Interviewer: The target is a transcriptional regulator: MAKRNLHSVLFPKQRKILTHFGEDLLLATKQRGLTKKMLCERTGFDHKTVNKVFAGDPGVAIGTYLKIMAVLGMESNFSEVAAHDELGIKLQNIKLLEGSK

The starting design is an antibody Fv: VH: DVQLQESGPSLVKPSQTLSLTCSVTGDDVDVMRLSWIRKFPGNRLEYMGYVNPGGGTYYNPSLKSRISITRDTSKNQYYLDLNSVTTEDTATYYCANFRLDYWGQGTLVTVSA VL: DIVLTQSPATLSVTPGNSVSLSCRASQSVNDVLHWYQQKSHESPRLLIKFADELMSGIPSRFSGSGSGTDFTLSINSVETEDFGMYFCQQAFSRPPTFGGGTKLEIK

How does it sit?

Designer: It lies along a helical stretch of the target. H: and L: mark the antibody's heavy and light chains, each numbered sequentially, and unprefixed residues are the target's. H:Asp28, H:Asp30 and H:Val31 meet Lys13, Lys16 and Ile17. H:Arg33 and H:Arg99 face the acidic Glu23 and Asp24, while the light chain gathers around Lys30 and Gln31. All the structures and binding effects here are computed, and however plausible, none is measured.

Interviewer: The first mutant combines H:Val31 to Ile, H:Arg99 to Met and L:Phe92 to Leu. What happens?

Designer: The valine rests on Lys13 and Ile17, the arginine forms salt bridges with Glu23 and Asp24, and the phenylalanine lies against Gln31. The set is predicted to be neutral, so the starting design remains the current lead. Isoleucine also reaches Lys16, leucine still meets Gln31, and methionine only grazes Glu23. Gains may offset losses, or those salt bridges may contribute little.

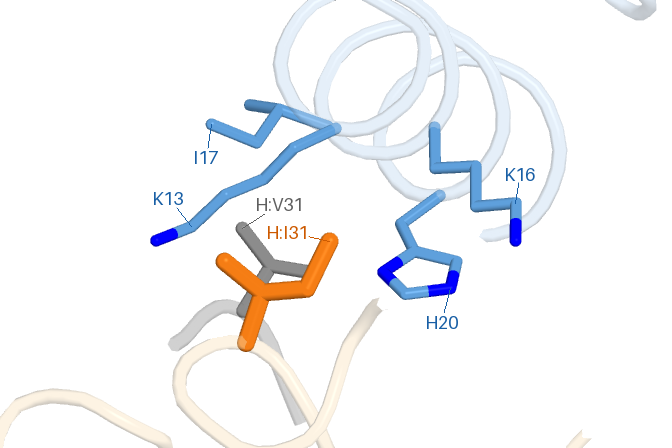
H:Val31 to Ile beside Lys13, Lys16, Ile17 and His20, with the old side chain gray, the new one orange and target residues blue. The close-ups each come from a single predicted structure, whose polar contacts are dashed; the text goes by what most predictions agree on, which may be fewer bonds.

Interviewer: What about H:Asp28 to Glu?

Designer: This CDR-H1 aspartate pairs with Lys16. Lengthening it leaves predicted binding essentially unchanged. Glutamate hardly reaches the lysine, which suggests that this pairing is dispensable.

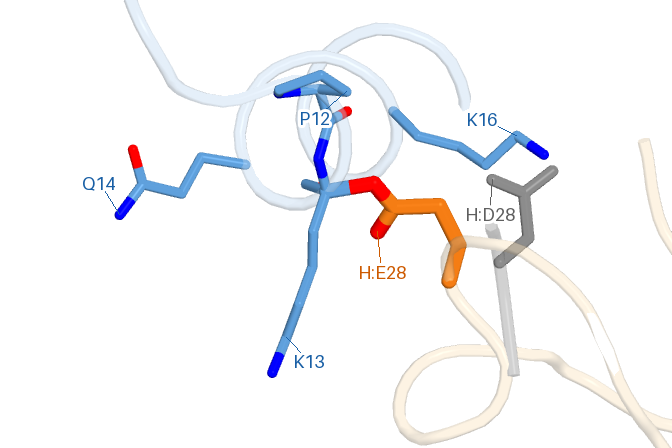
H:Asp28 to Glu near Lys13 and Lys16.

Interviewer: And L:Asp31 to Glu?

Designer: That aspartate, in CDR-L1, makes a salt bridge with Lys30. The predicted effect is neutral. Glutamate has little contact with Lys30, but L:Asn30 gains a hydrogen bond to the Gln31 backbone and L:Phe50 reaches Leu27, perhaps compensating.

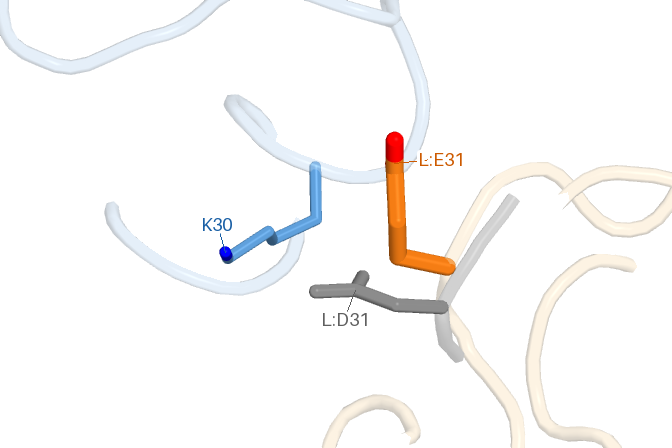
L:Asp31 to Glu beside Lys30.

Interviewer: Next come L:Asp31 to Trp, L:Phe50 to Asp and L:Ala91 to Gln.

Designer: The aspartate and phenylalanine both engage Lys30, and the alanine's backbone hydrogen-bonds to Gln31. This mutant is a far poorer predicted binder and is dropped. It has no reliable modelled placement. Added bulk and the replacement of a nonpolar ring with a charge could disrupt this patch, but the individual effects cannot be separated.

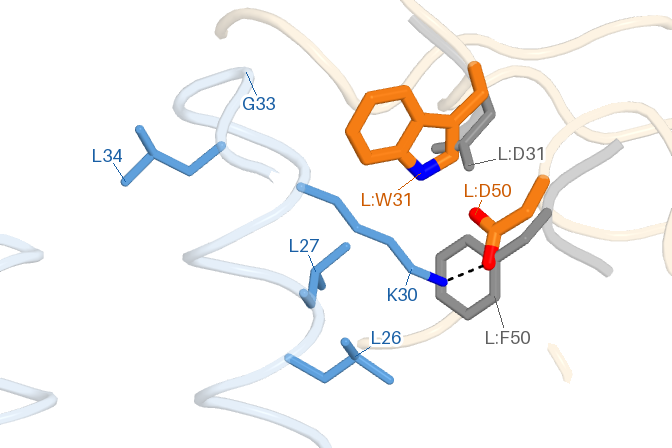
L:Asp31 to Trp and L:Phe50 to Asp near Leu26, Leu27 and Lys30.

Interviewer: Suppose H:Arg33 to Gln accompanies L:Asp31 to Glu?

Designer: The original residues form salt bridges with Asp24 and Lys30, respectively. The pair is predicted to impair binding severely, and the model cannot settle on a complex. Since the glutamate alone is tolerated, suspicion falls on losing the arginine, whose positive charge suits the target's acidic patch.

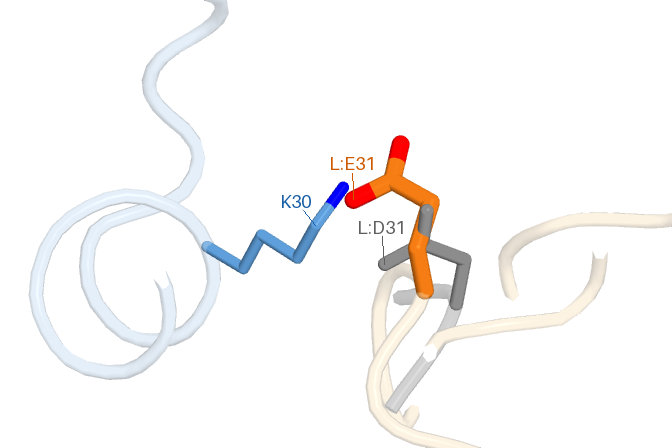
L:Asp31 to Glu next to Lys30.

Interviewer: How about H:Asp30 to Val with L:Phe92 to Tyr?

Designer: The aspartate pairs with Lys13, and the phenylalanine contacts Gln31. The predicted effect is strongly negative, so neither is kept. No dependable pose emerges. Valine removes a polar partner for the lysine and tyrosine adds a hydroxyl that needs room, so either might be responsible.

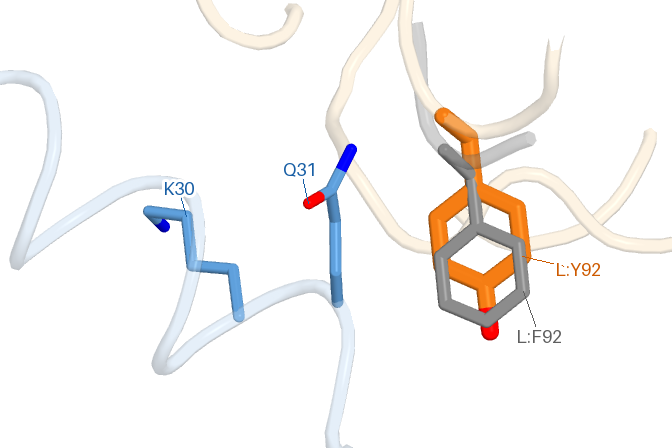
L:Phe92 to Tyr beside Lys30 and Gln31.

Interviewer: Now take H:Pro53 to Ser, H:Arg99 to Tyr and H:Asp101 to Thr.

Designer: Only the arginine, in CDR-H3, has lasting target contacts, with Glu23 and Asp24. The combination is predicted to improve binding and becomes the current lead. Tyrosine hydrogen-bonds to Asp24 and to the backbone of Glu23 and Asp24, while lying against Glu23 and Leu27. A ring with a hydroxyl plausibly suits this mixed polar and nonpolar surface. Serine and threonine stay off the target, though they could contribute indirectly.

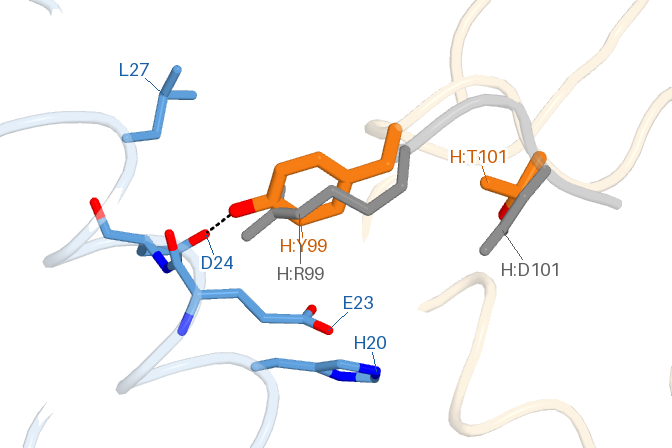
H:Arg99 to Tyr and H:Asp101 to Thr, with His20, Glu23, Asp24 and Leu27.

Interviewer: What follows from H:Tyr99 to Arg together with L:Phe92 to Leu?

Designer: The tyrosine spans Glu23, Asp24 and Leu27, and the phenylalanine still meets Gln31. This is a poorer predicted binder, so the lead stands. Arginine restores a salt bridge with Asp24 but misses Leu27. Leucine contacts Gln31 and bonds to it through its backbone, while L:Ala91 loses its own bond there and CDR-H1 contacts rearrange. The result is consistent with tyrosine being useful, without isolating it.

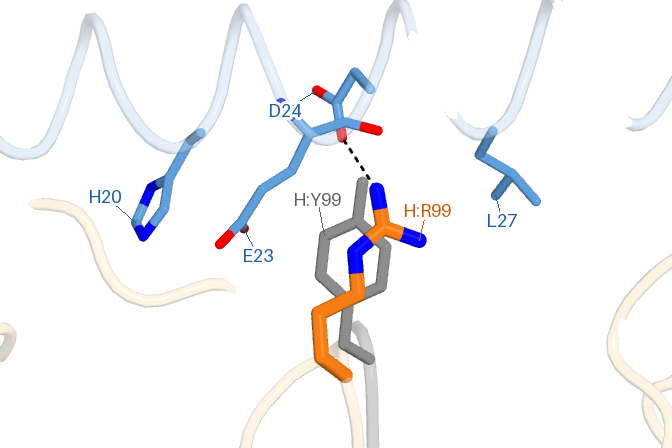
H:Tyr99 to Arg among His20, Glu23, Asp24 and Leu27.

Interviewer: Consider H:Asp27 to Met, L:Asn30 to Ile and L:Phe92 to His.

Designer: In the current lead, the aspartate pairs with Lys16, the asparagine brushes Lys30 and Gly33, and the phenylalanine touches Gln31. These substitutions are predicted to be highly deleterious and are discarded. The binding position becomes uncertain. Replacing polar groups with greasy ones at both ends of the site may be costly, though histidine could also be at fault.

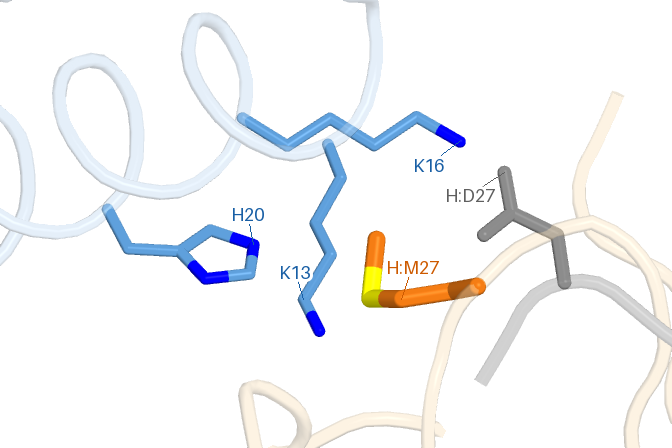
H:Asp27 to Met near Lys13, Lys16 and His20.

Interviewer: And L:Phe92 to Gln on its own?

Designer: The CDR-L3 ring lies against Gln31 without hydrogen bonding. The mutant is a much better predicted binder and takes over as the current lead. Glutamine keeps that contact and adds a hydrogen bond to the Gln31 backbone, probably because its flexible amide can reach a polar group that phenylalanine's ring cannot satisfy. The pose also shifts: H:Asp30 switches from Lys16 to Lys13, and H:Val31 settles against both lysines as H:Val29 leaves Lys16. Some of the benefit may therefore arise across the interface.

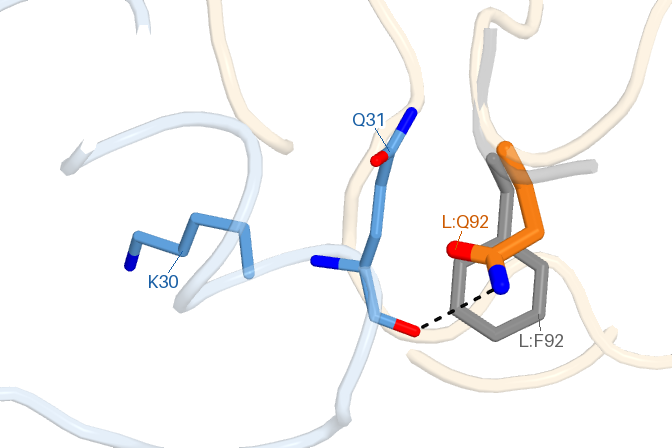
L:Phe92 to Gln beside Lys30 and Gln31.

Interviewer: What does L:Asn30 to Val do?

Designer: The asparagine now hydrogen-bonds to the Gln31 backbone and rests against Gly33. The substitution is predicted to impair binding and is not kept. Valine merely skims Lys30, Gln31 and Gly33, and H:Val31 loses Lys16. Exposed backbone where a helix ends offers polar partners, which valine's side chain cannot use. That is the likely cost.

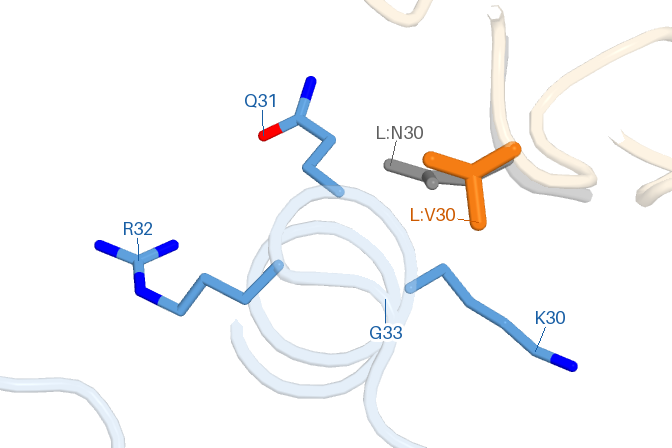
L:Asn30 to Val near Lys30, Gln31, Arg32 and Gly33.

Interviewer: Then there is H:Gly54 to Leu with H:Phe98 to Leu.

Designer: These lie in CDR-H2 and CDR-H3, and neither consistently touches the target. The predicted effect is positive, making this the current lead. The leucines also stay clear of the target. H:Arg33 gains a salt bridge with Glu23, while H:Tyr99 loses its bonds to the target backbone. The loops may be subtly repositioned, but the contacts do not clearly explain the gain.

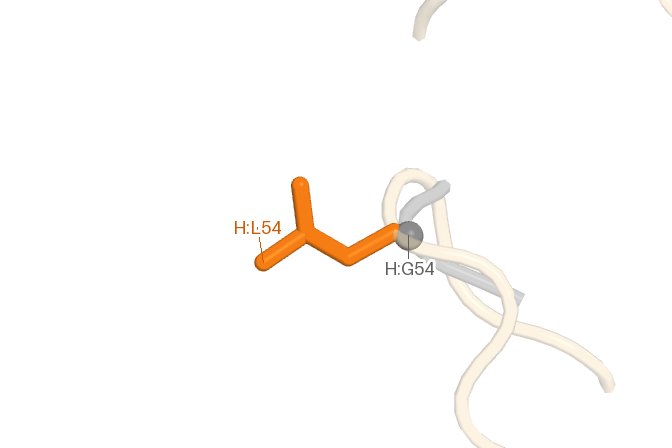
H:Gly54 to Leu, with no target residue close enough to show.

Interviewer: How does L:Asp31 to Glu fare in this setting?

Designer: The aspartate lies against Lys30 and forms a salt bridge with it. The substitution is predicted to be neutral, and aspartate stays. Glutamate keeps the bridge, while L:Glu53 loses its own to Lys30 and H:Asp28 gains contact with Lys16. Either acid seems adequate here.

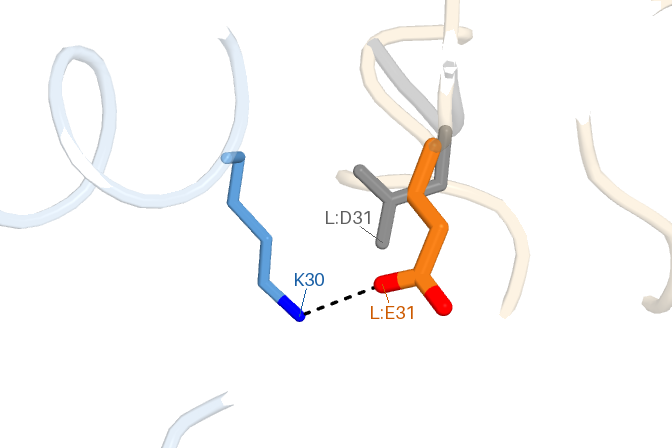
L:Asp31 to Glu alongside Lys30.

Interviewer: What about H:Asp30 to Ser?

Designer: Its partner is Lys13, through a salt bridge. Predicted binding is about the same, so the lead is unchanged. Serine hydrogen-bonds to the lysine instead, suggesting that a small polar group suffices. The earlier valine had no such option.

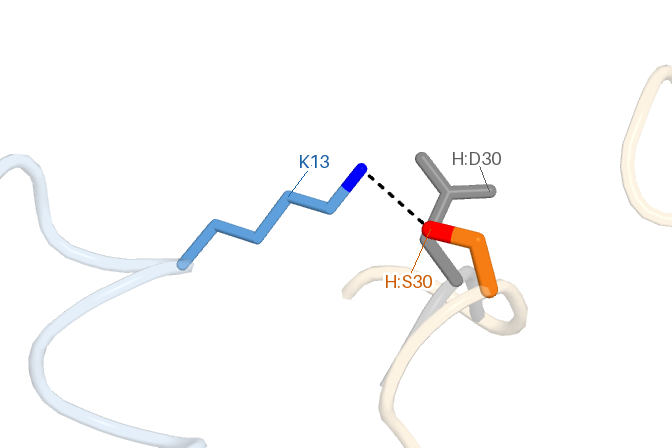
H:Asp30 to Ser beside Lys13.

Interviewer: And L:Arg94 to Phe?

Designer: This CDR-L3 arginine has no persistent target contact. The predicted effect is neutral, and it is not adopted. Phenylalanine finds no partner either. H:Arg33 loses its bridge to Glu23, so that bridge alone seems unlikely to explain the benefit of the leucine pair.

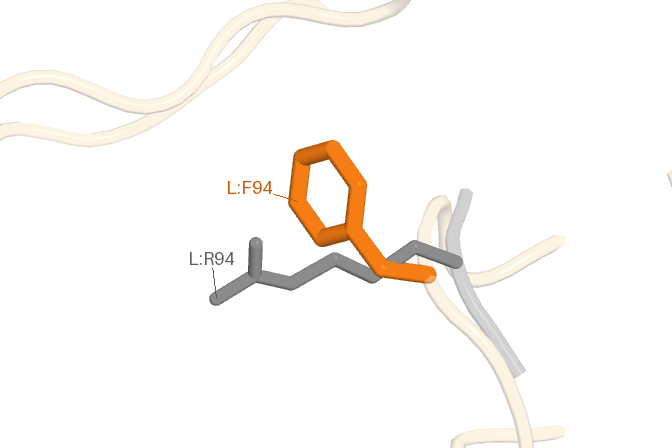
L:Arg94 to Phe, with no target residue near enough to draw.

Interviewer: What happens with H:Gly56 to Lys?

Designer: The glycine sits in CDR-H2, off the interface. The mutant is an equivalent predicted binder, and glycine stays. Lysine does not engage the target, so its charge presumably has little to act on.

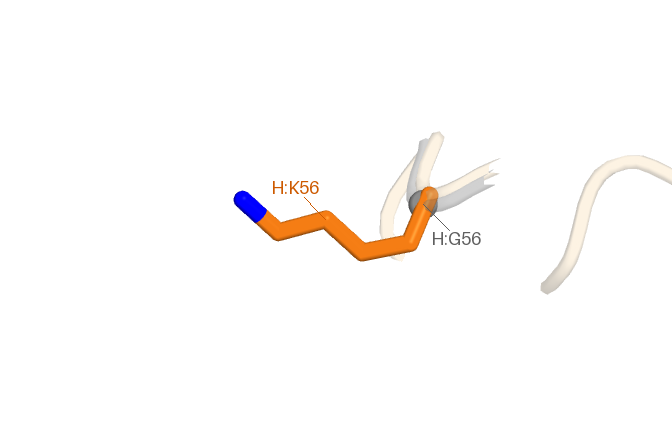
H:Gly56 to Lys, with no target residue in close range.

Interviewer: Take H:Val31 to Thr, L:Asn30 to Ala and L:Phe50 to Leu together.

Designer: The valine contacts Lys13, Lys16 and Ile17, and its backbone bonds to His20. The asparagine engages Gln31 and Gly33, and the phenylalanine covers Leu26, Leu27 and Lys30. The set is predicted to be deleterious and is dropped. Threonine loses Lys16 and His20, alanine only grazes Lys30, and leucine misses Leu27. The salt bridges to Lys30 disappear too, as does that from H:Arg33 to Glu23. Smaller or less greasy side chains probably loosen the fit, with no single culprit established.

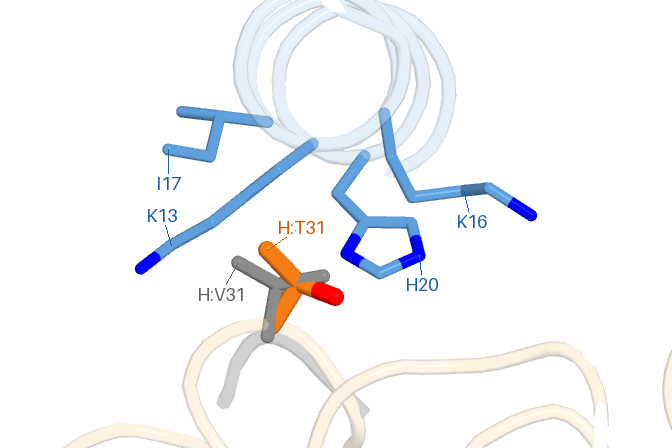
H:Val31 to Thr among Lys13, Lys16, Ile17 and His20.

Interviewer: How about H:Tyr99 to Lys, L:Val32 to Trp and L:Gln92 to Asn?

Designer: The tyrosine contacts Glu23 and Leu27 and bonds to Asp24. The valine sits against Lys30 and Gln31, and the glutamine bonds to the Gln31 backbone. This is a much poorer predicted binder, with no trustworthy pose. Lysine lacks the ring, tryptophan may crowd the helix, and asparagine may fall short, but these remain guesses.

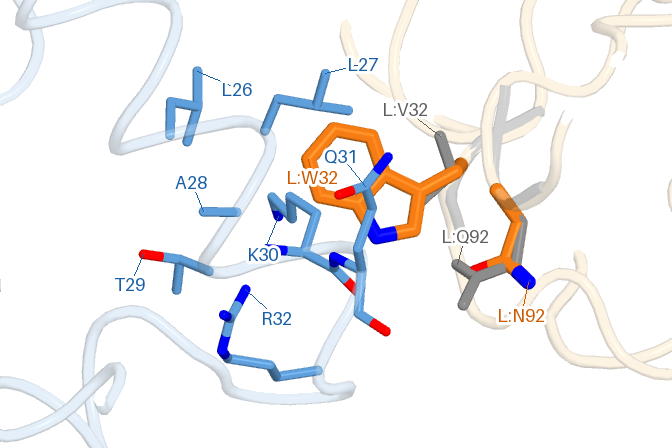
L:Val32 to Trp and L:Gln92 to Asn, overlaid on the current lead's pose near Leu27, Lys30 and Gln31.

Interviewer: Which design comes out best overall?

Designer: The one carrying H:Pro53 to Ser, H:Gly54 to Leu, H:Phe98 to Leu, H:Arg99 to Tyr, H:Asp101 to Thr and L:Phe92 to Gln. It is a far better predicted binder than the start, with a confidently modelled interface.

Its sequence is: VH: DVQLQESGPSLVKPSQTLSLTCSVTGDDVDVMRLSWIRKFPGNRLEYMGYVNSLGGTYYNPSLKSRISITRDTSKNQYYLDLNSVTTEDTATYYCANLYLTYWGQGTLVTVSA VL: DIVLTQSPATLSVTPGNSVSLSCRASQSVNDVLHWYQQKSHESPRLLIKFADELMSGIPSRFSGSGSGTDFTLSINSVETEDFGMYFCQQAQSRPPTFGGGTKLEIK

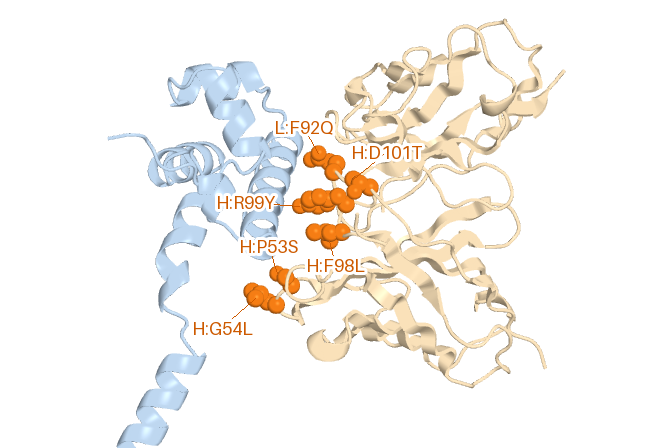
The whole final complex, with the target pale blue, the binder pale orange and side chains that differ from the start as orange spheres.

Interviewer: What does this target want from a binder?

Designer: The predictions favor amides that reach the Gln31 backbone, at L:Gln92 and L:Asn30, which single substitutions support most clearly. Around Lys30 they favor an acid at L:31, helped by L:Glu53, with compact L:Val32 and L:Ala91 beside Gln31 and the L:Phe50 ring covering Leu26 and Leu27. In the middle, they favor positive H:Arg33 facing Glu23 and Asp24, and H:Tyr99 combining a hydrogen bond to Asp24 with contact on Leu27. Near Lys13 and Ile17, a small polar residue suits H:30 and a branched nonpolar one suits H:31.

They disfavor a nonpolar replacement for L:Asn30. More tentatively, since the evidence comes from combinations, avoid removing the charge of H:Arg33, giving up the rings of H:Tyr99 or L:Phe50, or crowding Lys30 and Gln31 with tryptophan.